Student: The target is a STAS domain-containing protein: MSRPTKGTAVVKANGEVDLGTAPRLWDMLSQRLHGSGTTVIVNLSELEFFGATGVRVLERAQLLAEDRHTLLFVFPGECRSARRMLDLCDREALHVL

The starting binder is a nanobody, numbered sequentially along its chain: QVQLQESGGGLVQPGGSLRLSCAASGFTVGNHALYWVRQAPGEGREWVSVIMVKEDKRYYADSVKGRFTIARDNVKNTLYLLMDSLKSDDTAVYYCAAITISLYHRDIPLHWGQGTQVTVSS

A model of the two together, with the target as the first chain:
């Protein structure tokens, strides 16, 4: 990491995050969190749907980030299902933008 | 243009205190997530502290909890890092960063300052 902006990874999710697709979101996040960067941003803003299984993936990712000393941000943007789900769940540990 | 400028670093003895400042221009600090990252010589970068927009929630890395305090001043448009009980391991260049979100939510611009040196040495 020679420059601050290059130490940031953005994981942009597209389509839907539900029971069948949540494992792929986990794979993408865990890959970045095991990397050398200090900041990971999960961009959910272009998702069609984000369900409760997605929140479980984010909570699991947050625990990994803490173990890796990496800062994880969650950006729901205007994805209504993501904003609704994050508001309904206990997300005190998540850094929601 | 978005700019971040850190200041307040210097040489201090172990157990001492410093206050770092990060003056912002081109955006309002109260509307965005802000954080501090540090980089010791020959080391990777380590996040230090975060202040979020919602409810001004503050987060700290385990290595600085109880010793550092993050704060922002919306009148002066400035982010602070109050550092107490400094140790030699805190020696690093400290950078402030801002995540400025646009109305389109397609891009998540991340802006960094140029850094300020903190040296903790007897």
């Amino acid at each position: 990491m020679s420059r601050p902006t290059k130490g940031t990874a953005v994981v942009k999710a597209n389509g839907e995050v539900d029971l069948g697709t949540a494992p792929r979101l986990w794979d993408m996040l865990s890959q970045r969190l095991h990397g050398s960067g200090t900041t990971v941003i999960v961009n959910l803003s272009e998702l069609e749907f984000f369900g409760a299984t997605g929140v479980r993936v984010l909570e699991r990712a947050q625990l990994l980030a803490e173990d890796r000393h990496t800062l994880l941000f969650v950006f729901p943007g205007e994805c209504r299902s993501a904003r609704r789900m994050l508001d309904l769940c206990d997300r005190e540990a998540l850094h929601v933008l | 243009q978005v700019q971040l400028q850190e200041s307040g670093g210097g040489l201090v003895q172990p157990g001492g205190s410093l206050r770092l400042s990060c003056a912002a221009s081109g955006f309002t600090v109260g509307n965005h997530a802000l954080y501090w990252v540090r980089q010791a010589p020959g080391e990777g970068r380590e996040w230090v502290s975060v202040i979020m927009v919602k409810e001004d929630k503050r987060y700290y890395a385990d290595s600085v909890k109880g010793r550092f305090t993050i704060a922002r001043d919306n009148v002066k448009n400035t982010l602070y890092l109050l550092m107490d009980s400094l140790k030699s391991d805190d020696t690093a260049v400290y950078y402030c960063a801002a995540i400025t979100i646009s109305l389109y939510h397609r891009d998540i611009p991340l802006h960094w300052g140029q850094g300020t040196q903190v040296t903790v040495s007897s």

Tutor: All structures and binding outcomes here are computed predictions rather than measurements.

Student: Binder L110, in the CDR3 loop, rests against target T8. If we introduce L110→K, should we expect the binder to improve?

Tutor: No, expect a large decline. The design has no reliably predicted pose. Lysine probably brings a charge into a spot better suited to a nonpolar side chain. The starting design remains our baseline.

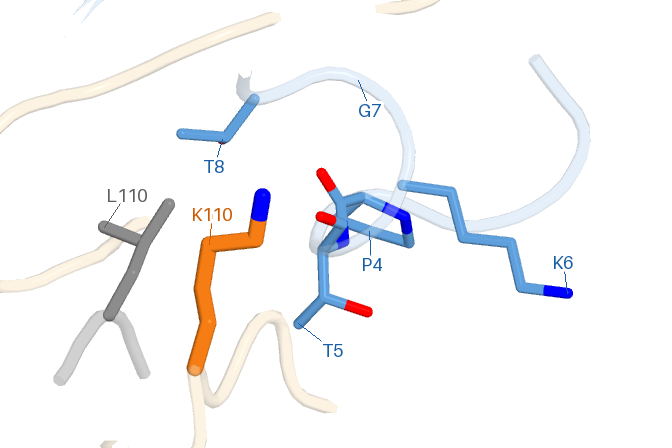
L110→K is overlaid on the earlier pose near target P4, T5 and T8, with the old side chain gray, the new one orange and target residues blue. Throughout, dashed lines are the polar contacts of just the one model drawn; a bond that most other predictions lack is treated as absent in the text.

Student: Binder Y35, in CDR1, hydrogen-bonds to target T39 and lies against L71 and F73. Does Y35→N undermine what the baseline does well?

Tutor: Yes, predicted binding suffers badly, and no convincing complex emerges. Asparagine can form hydrogen bonds, but it is probably too short to reach T39 and lacks a ring to cover the two hydrophobic residues.

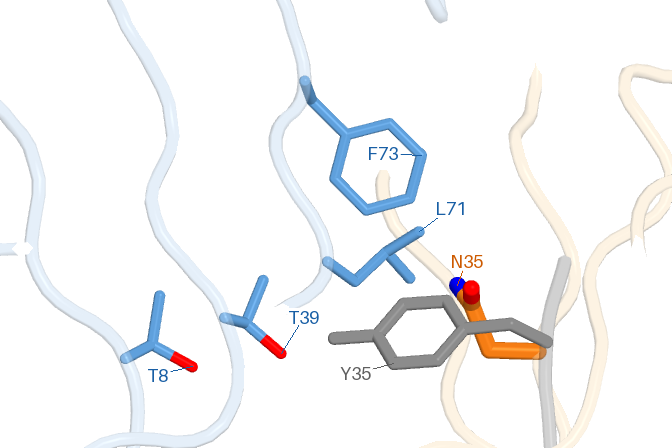
Y35→N is overlaid on the earlier pose beside target T39, L71 and F73.

Student: Binder V50, in CDR2, shares target L71 and F73 with Y35, while H105 in CDR3 touches target F75, G77 and E78. Are Y35→S, V50→L and H105→Y tolerated together without loss of affinity?

Tutor: No, much of the predicted affinity is lost, and the pose is uncertain. Removing the Y35 ring is a plausible cause, given the previous design, but the three effects cannot be separated here.

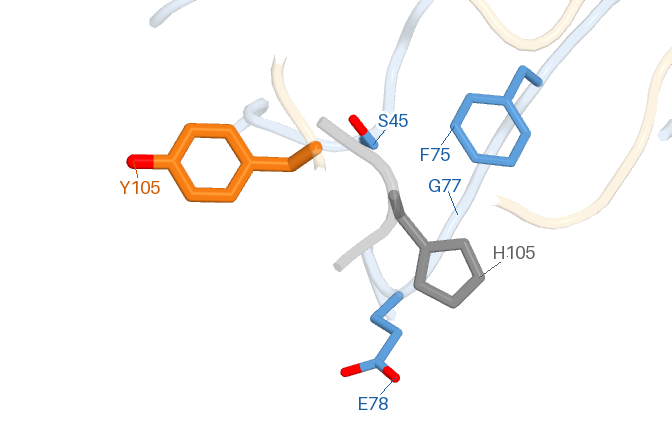
H105→Y is overlaid on the earlier pose near target F75, G77 and E78.

Student: Binder Y59, in CDR2, hydrogen-bonds to the backbone of target E92 and touches H95. Binder I99, in CDR3, meets target F73 and L97. Does a design with Y59→Q, I99→F and H105→L retain, exceed or fall short of baseline binding?

Tutor: It is predicted to fall short. There is no dependable pose to explain why. Glutamine may lose the tyrosine's packing, or phenylalanine may crowd its neighbours, but no single substitution can be blamed.

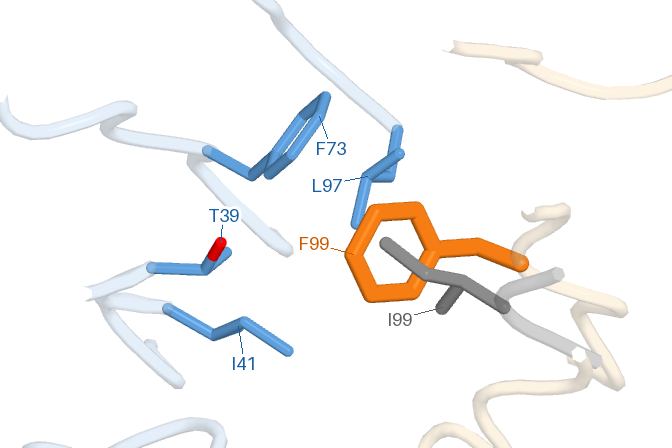
I99→F is shown with target T39, I41, F73 and L97.

Student: Binder I108, in CDR3, sits against I41, N43 and F75 on the target's strands. Would I108→W make the binder better?

Tutor: Probably not; it looks worse. Tryptophan keeps those partners and adds target V10, and binder Y59 gains contacts with target E92 and L94. However, binder I99 loses target L97, and binder L110 loses target T8. The bulky ring seems to gain its contact at the expense of nearby packing.

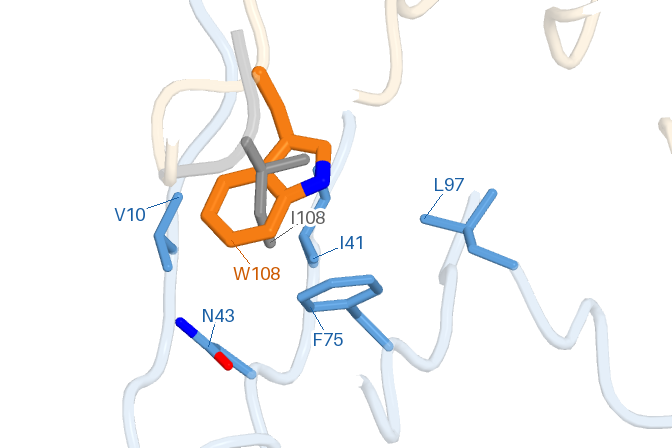
I108→W is shown with target V10, I41, N43 and F75.

Student: If we introduce I99→E alone, replacing the binder isoleucine that meets target F73 and L97, should we expect improvement?

Tutor: No, expect a steep decline, with no trustworthy pose. Burying a carboxylate against hydrophobic side chains would strip away its water without supplying a partner, which likely explains the result.

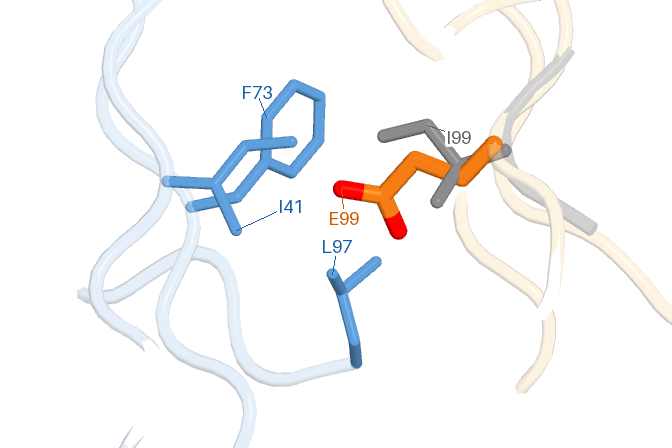
I99→E is overlaid on the earlier pose beside target I41, F73 and L97.

Student: Binder K57, in CDR2, only grazes target E92. Does K57→R undermine the baseline?

Tutor: No, it builds on it, improving predicted binding. Arginine forms a salt bridge with target D90 and lies against E92. Binder K54 also pairs with D90 and no longer sits near the like-charged target R91, although framework contacts with target T5 and T38 disappear. Arginine's longer reach and broad charged tip probably suit this acidic loop. The baseline now carries R57.

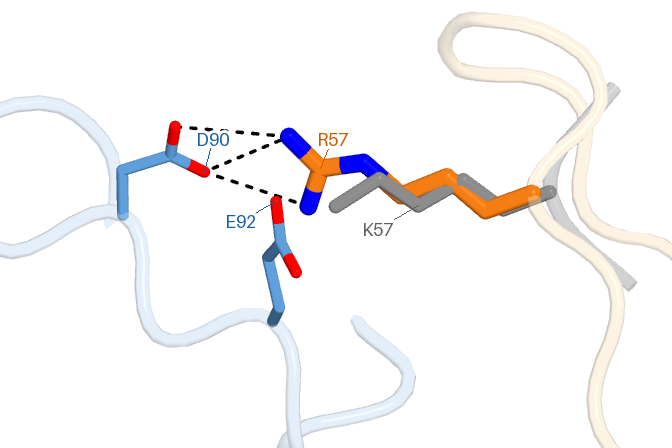
K57→R is shown with target D90 and E92.

Student: With binder R57 engaging target D90 and E92, is R57→L tolerated without loss of affinity?

Tutor: No, predicted affinity drops sharply, and the binder cannot be placed with confidence. Leucine cannot form the salt bridge. Since both lysine and arginine fare better, positive charge appears to matter here.

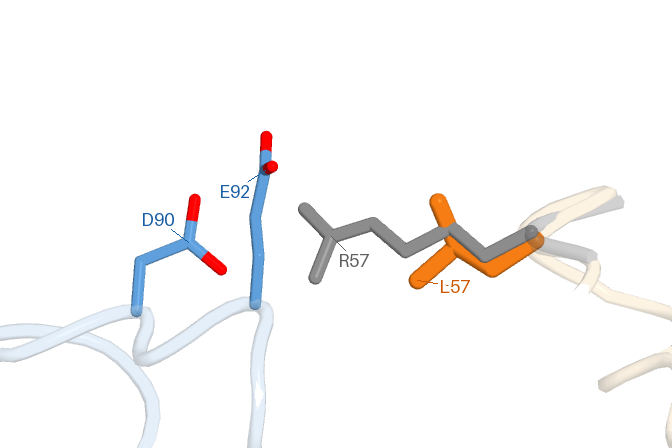
R57→L is overlaid on the earlier pose beside target D90 and E92.

Student: Binder M52, in CDR2, contacts target F73, H95, V96 and L97, while binder Y35 and I108 cover the target's strands. Does combining Y35→L, M52→W and I108→L retain, exceed or fall short of baseline binding?

Tutor: It falls far short in the prediction, and the pose changes. L35 keeps only target F73, W52 meets target F75 and L97, and L108 trades its packing for backbone hydrogen bonds with target T8. All three new residues are hydrophobic, which suggests that this surface also demands a matching shape.

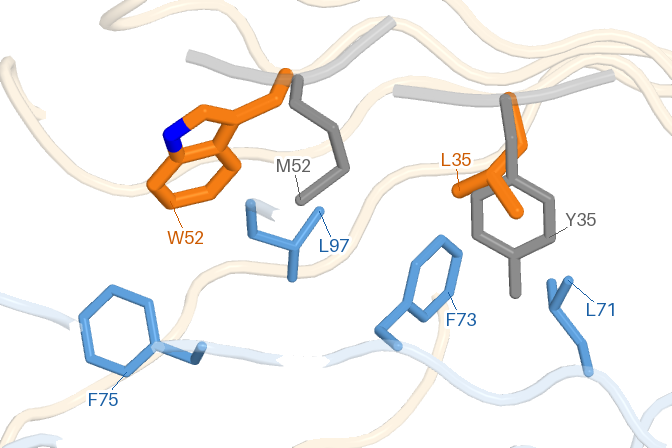
M52→W and Y35→L are shown near target L71, F73, F75 and L97, with the old binder overlaid on the new pose.

Student: Binder L110 still rests on target T8. Would L110→V make the binder better?

Tutor: Probably, yes, and V110 joins the baseline. Valine only brushes target S2, R3, T8 and I41, so the contacts do not readily explain the gain. A compact nonpolar residue may simply fit more easily.

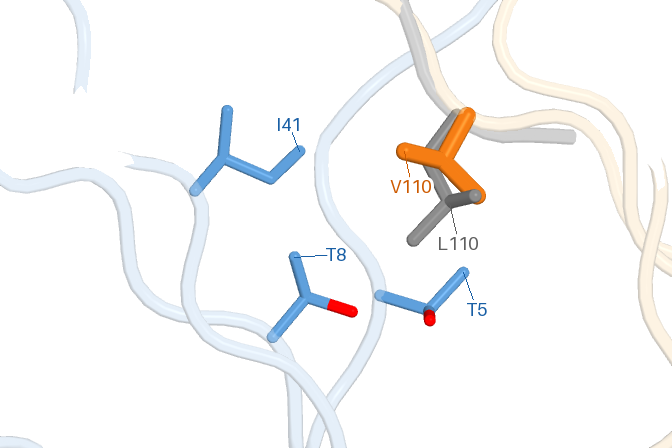
L110→V is shown with target T5, T8 and I41.

Student: Binder M52 lies between target F73 and the chain's C-terminal end, binder R57 pairs with target D90, and binder V110 makes those light contacts. If we introduce M52→F, R57→Y and V110→D, should we expect improvement?

Tutor: No, expect a large decline, with no credible pose. The design removes a salt-bridging charge, replaces flexible methionine with a rigid ring and puts a charge at 110. Any of these could contribute.

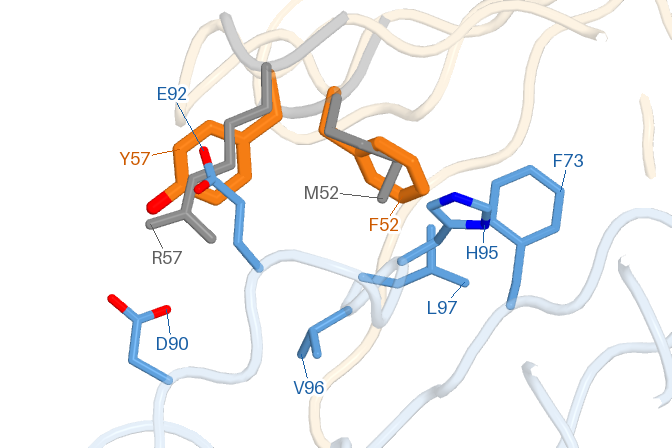
M52→F and R57→Y are overlaid on the earlier pose near target F73, D90, E92 and H95.

Student: In the binder's CDR3, L103 touches target G77, Y104 has no lasting contact, and I108 meets target I41, N43 and F75. Do L103→P, Y104→D and I108→V undermine the baseline?

Tutor: No, they are predicted to build on it, and all three are carried forward. Neither P103 nor D104 holds a target contact, and V108 keeps I41 and F75. Binder R106 gains backbone hydrogen bonds to target K12 and S45, and binder D107 forms a salt bridge with K12, though binder I101 loses target L97. The loop may settle into a better position, but the credit belongs to the set.

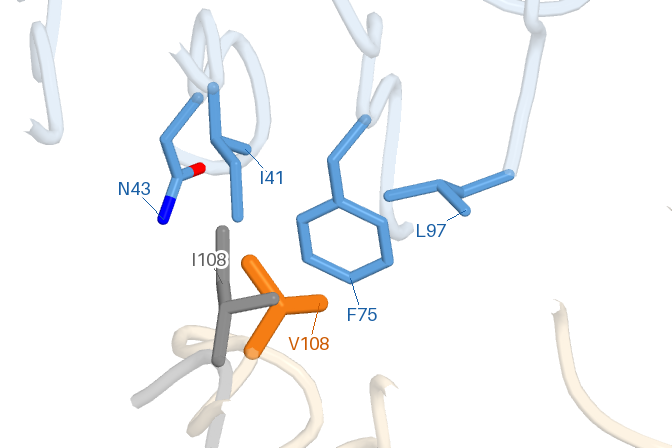
I108→V is shown with target I41, N43, F75 and L97.

Student: Binder N31, in CDR1, makes no consistent contact. Binder E55, in CDR2, sits near the like-charged target E92, and binder H105 now leans on target E78. Are N31→K, E55→G and H105→G tolerated without loss of affinity?

Tutor: Yes, predicted affinity is about the same, so the baseline stays. K31 and G55 make no lasting contact, and G105 just skims target S45 and F75. Either these side chains matter little, or relief from repulsion offsets the lost packing.

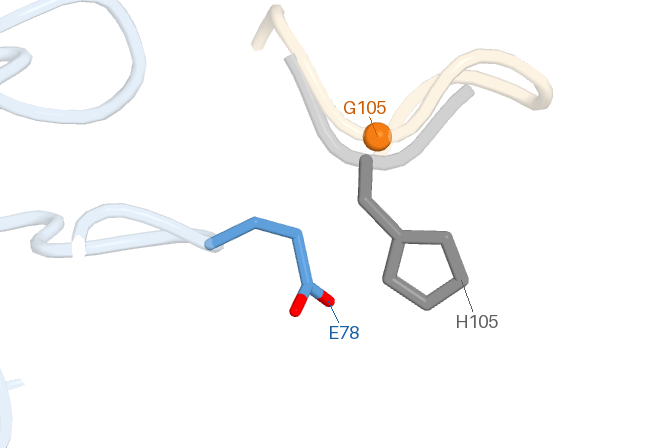
H105→G is shown with target E78.

Student: Does H105→Y alone, at that same contact with target E78, retain, exceed or fall short of baseline binding?

Tutor: It is predicted to retain it, and the baseline keeps histidine. Tyrosine also leans on E78, while binder R106 loses its packing against target E46. Position 105 appears fairly permissive, which makes this substitution an unlikely cause of the earlier drop alongside Y35→S and V50→L.

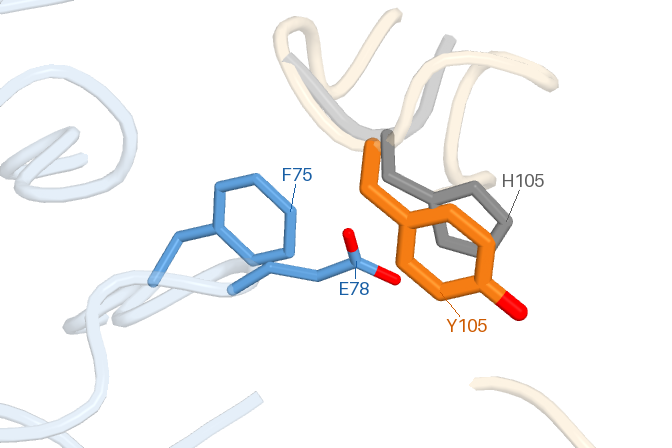
H105→Y is shown with target F75 and E78.

Student: Binder V50 nestles against target L71 and F73. Would V50→M make the binder better?

Tutor: Probably not; it looks worse. Methionine keeps F73 but trades L71 for target H95. Binder A33 picks up F73, yet binder Y59 loses its hydrogen bond to target E92, and binder R106 comes off target E46. The longer side chain probably disturbs a close fit.

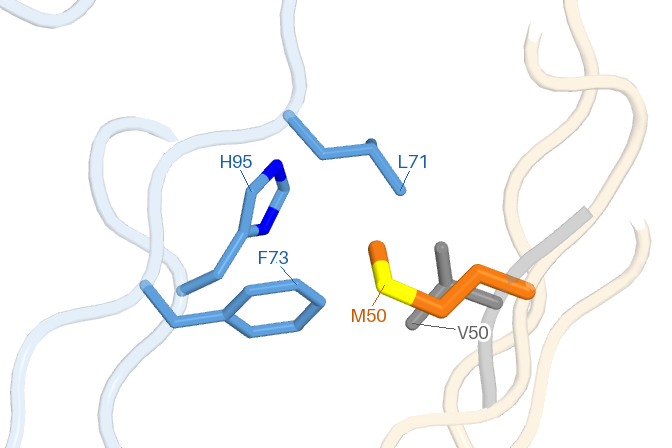
V50→M is shown with target L71, F73 and H95.

Student: Binder Y35 and V50 both cover target L71 and F73, and binder D107 pairs with target K12. If we introduce Y35→N, V50→W and D107→S, should we expect improvement?

Tutor: No, expect a large decline. W50 covers target L71, F73 and H95, but N35 hardly reaches F73, and S107 only grazes target N43 and F75. The salt bridge goes, as do hydrogen bonds to target T39, E92 and K12. New packing by binder A33 and W47 apparently cannot compensate. Y35→N is damaging alone in the starting design, though the other substitutions may add to the loss.

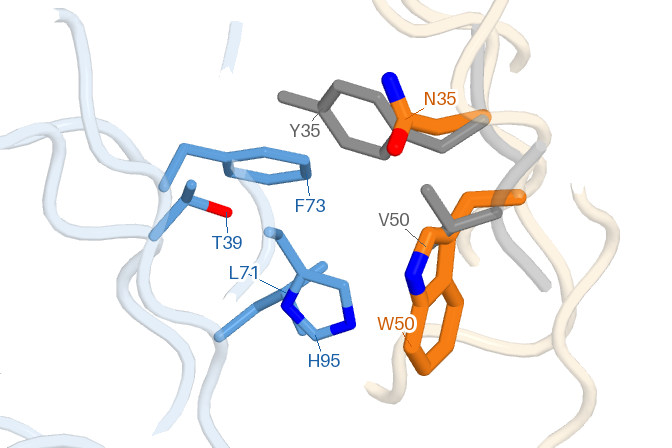
V50→W and Y35→N are shown with target T39, L71, F73 and H95.

Student: Which design comes out best overall?

Tutor: The one carrying K57→R, L103→P, Y104→D, I108→V and L110→V. Its predicted binding is far better than that of the start, and its interface is modelled with confidence.

Its sequence is: QVQLQESGGGLVQPGGSLRLSCAASGFTVGNHALYWVRQAPGEGREWVSVIMVKEDRRYYADSVKGRFTIARDNVKNTLYLLMDSLKSDDTAVYYCAAITISPDHRDVPVHWGQGTQVTVSS

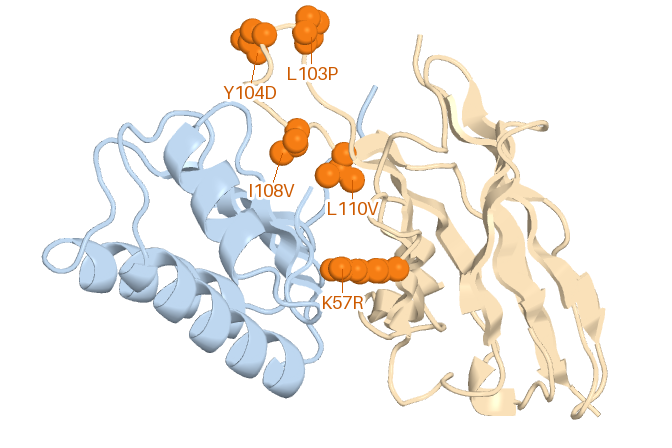
The whole final complex is shown with the target pale blue, the binder pale orange and the side chains that differ from the start as orange spheres.

Student: What does this target want from a binder?

Tutor: The predictions favor closely fitted hydrophobic side chains over target I41, L71, F73, F75 and L97. On the binder, that means tyrosine at 35, which also hydrogen-bonds to target T39, compact valines at 50 and 108, and a nonpolar isoleucine at 99. Binder W47, M52, Y59 and I101 extend the packing, though no design isolates their contributions.

Around that patch, they favor complementary charges: binder R57 and K54 facing target D90, and binder D107 facing target K12, beside the backbone hydrogen bonds of binder R106. Of these, arginine at 57 has the most direct support. A small nonpolar residue suits binder position 110, while 105 accepts some variety.

They disfavor removing the ring at 35, placing a charge at 99 or 110, losing the positive charge at 57, and adding bulk at 50 or 108, even when the larger side chain reaches a new part of the target.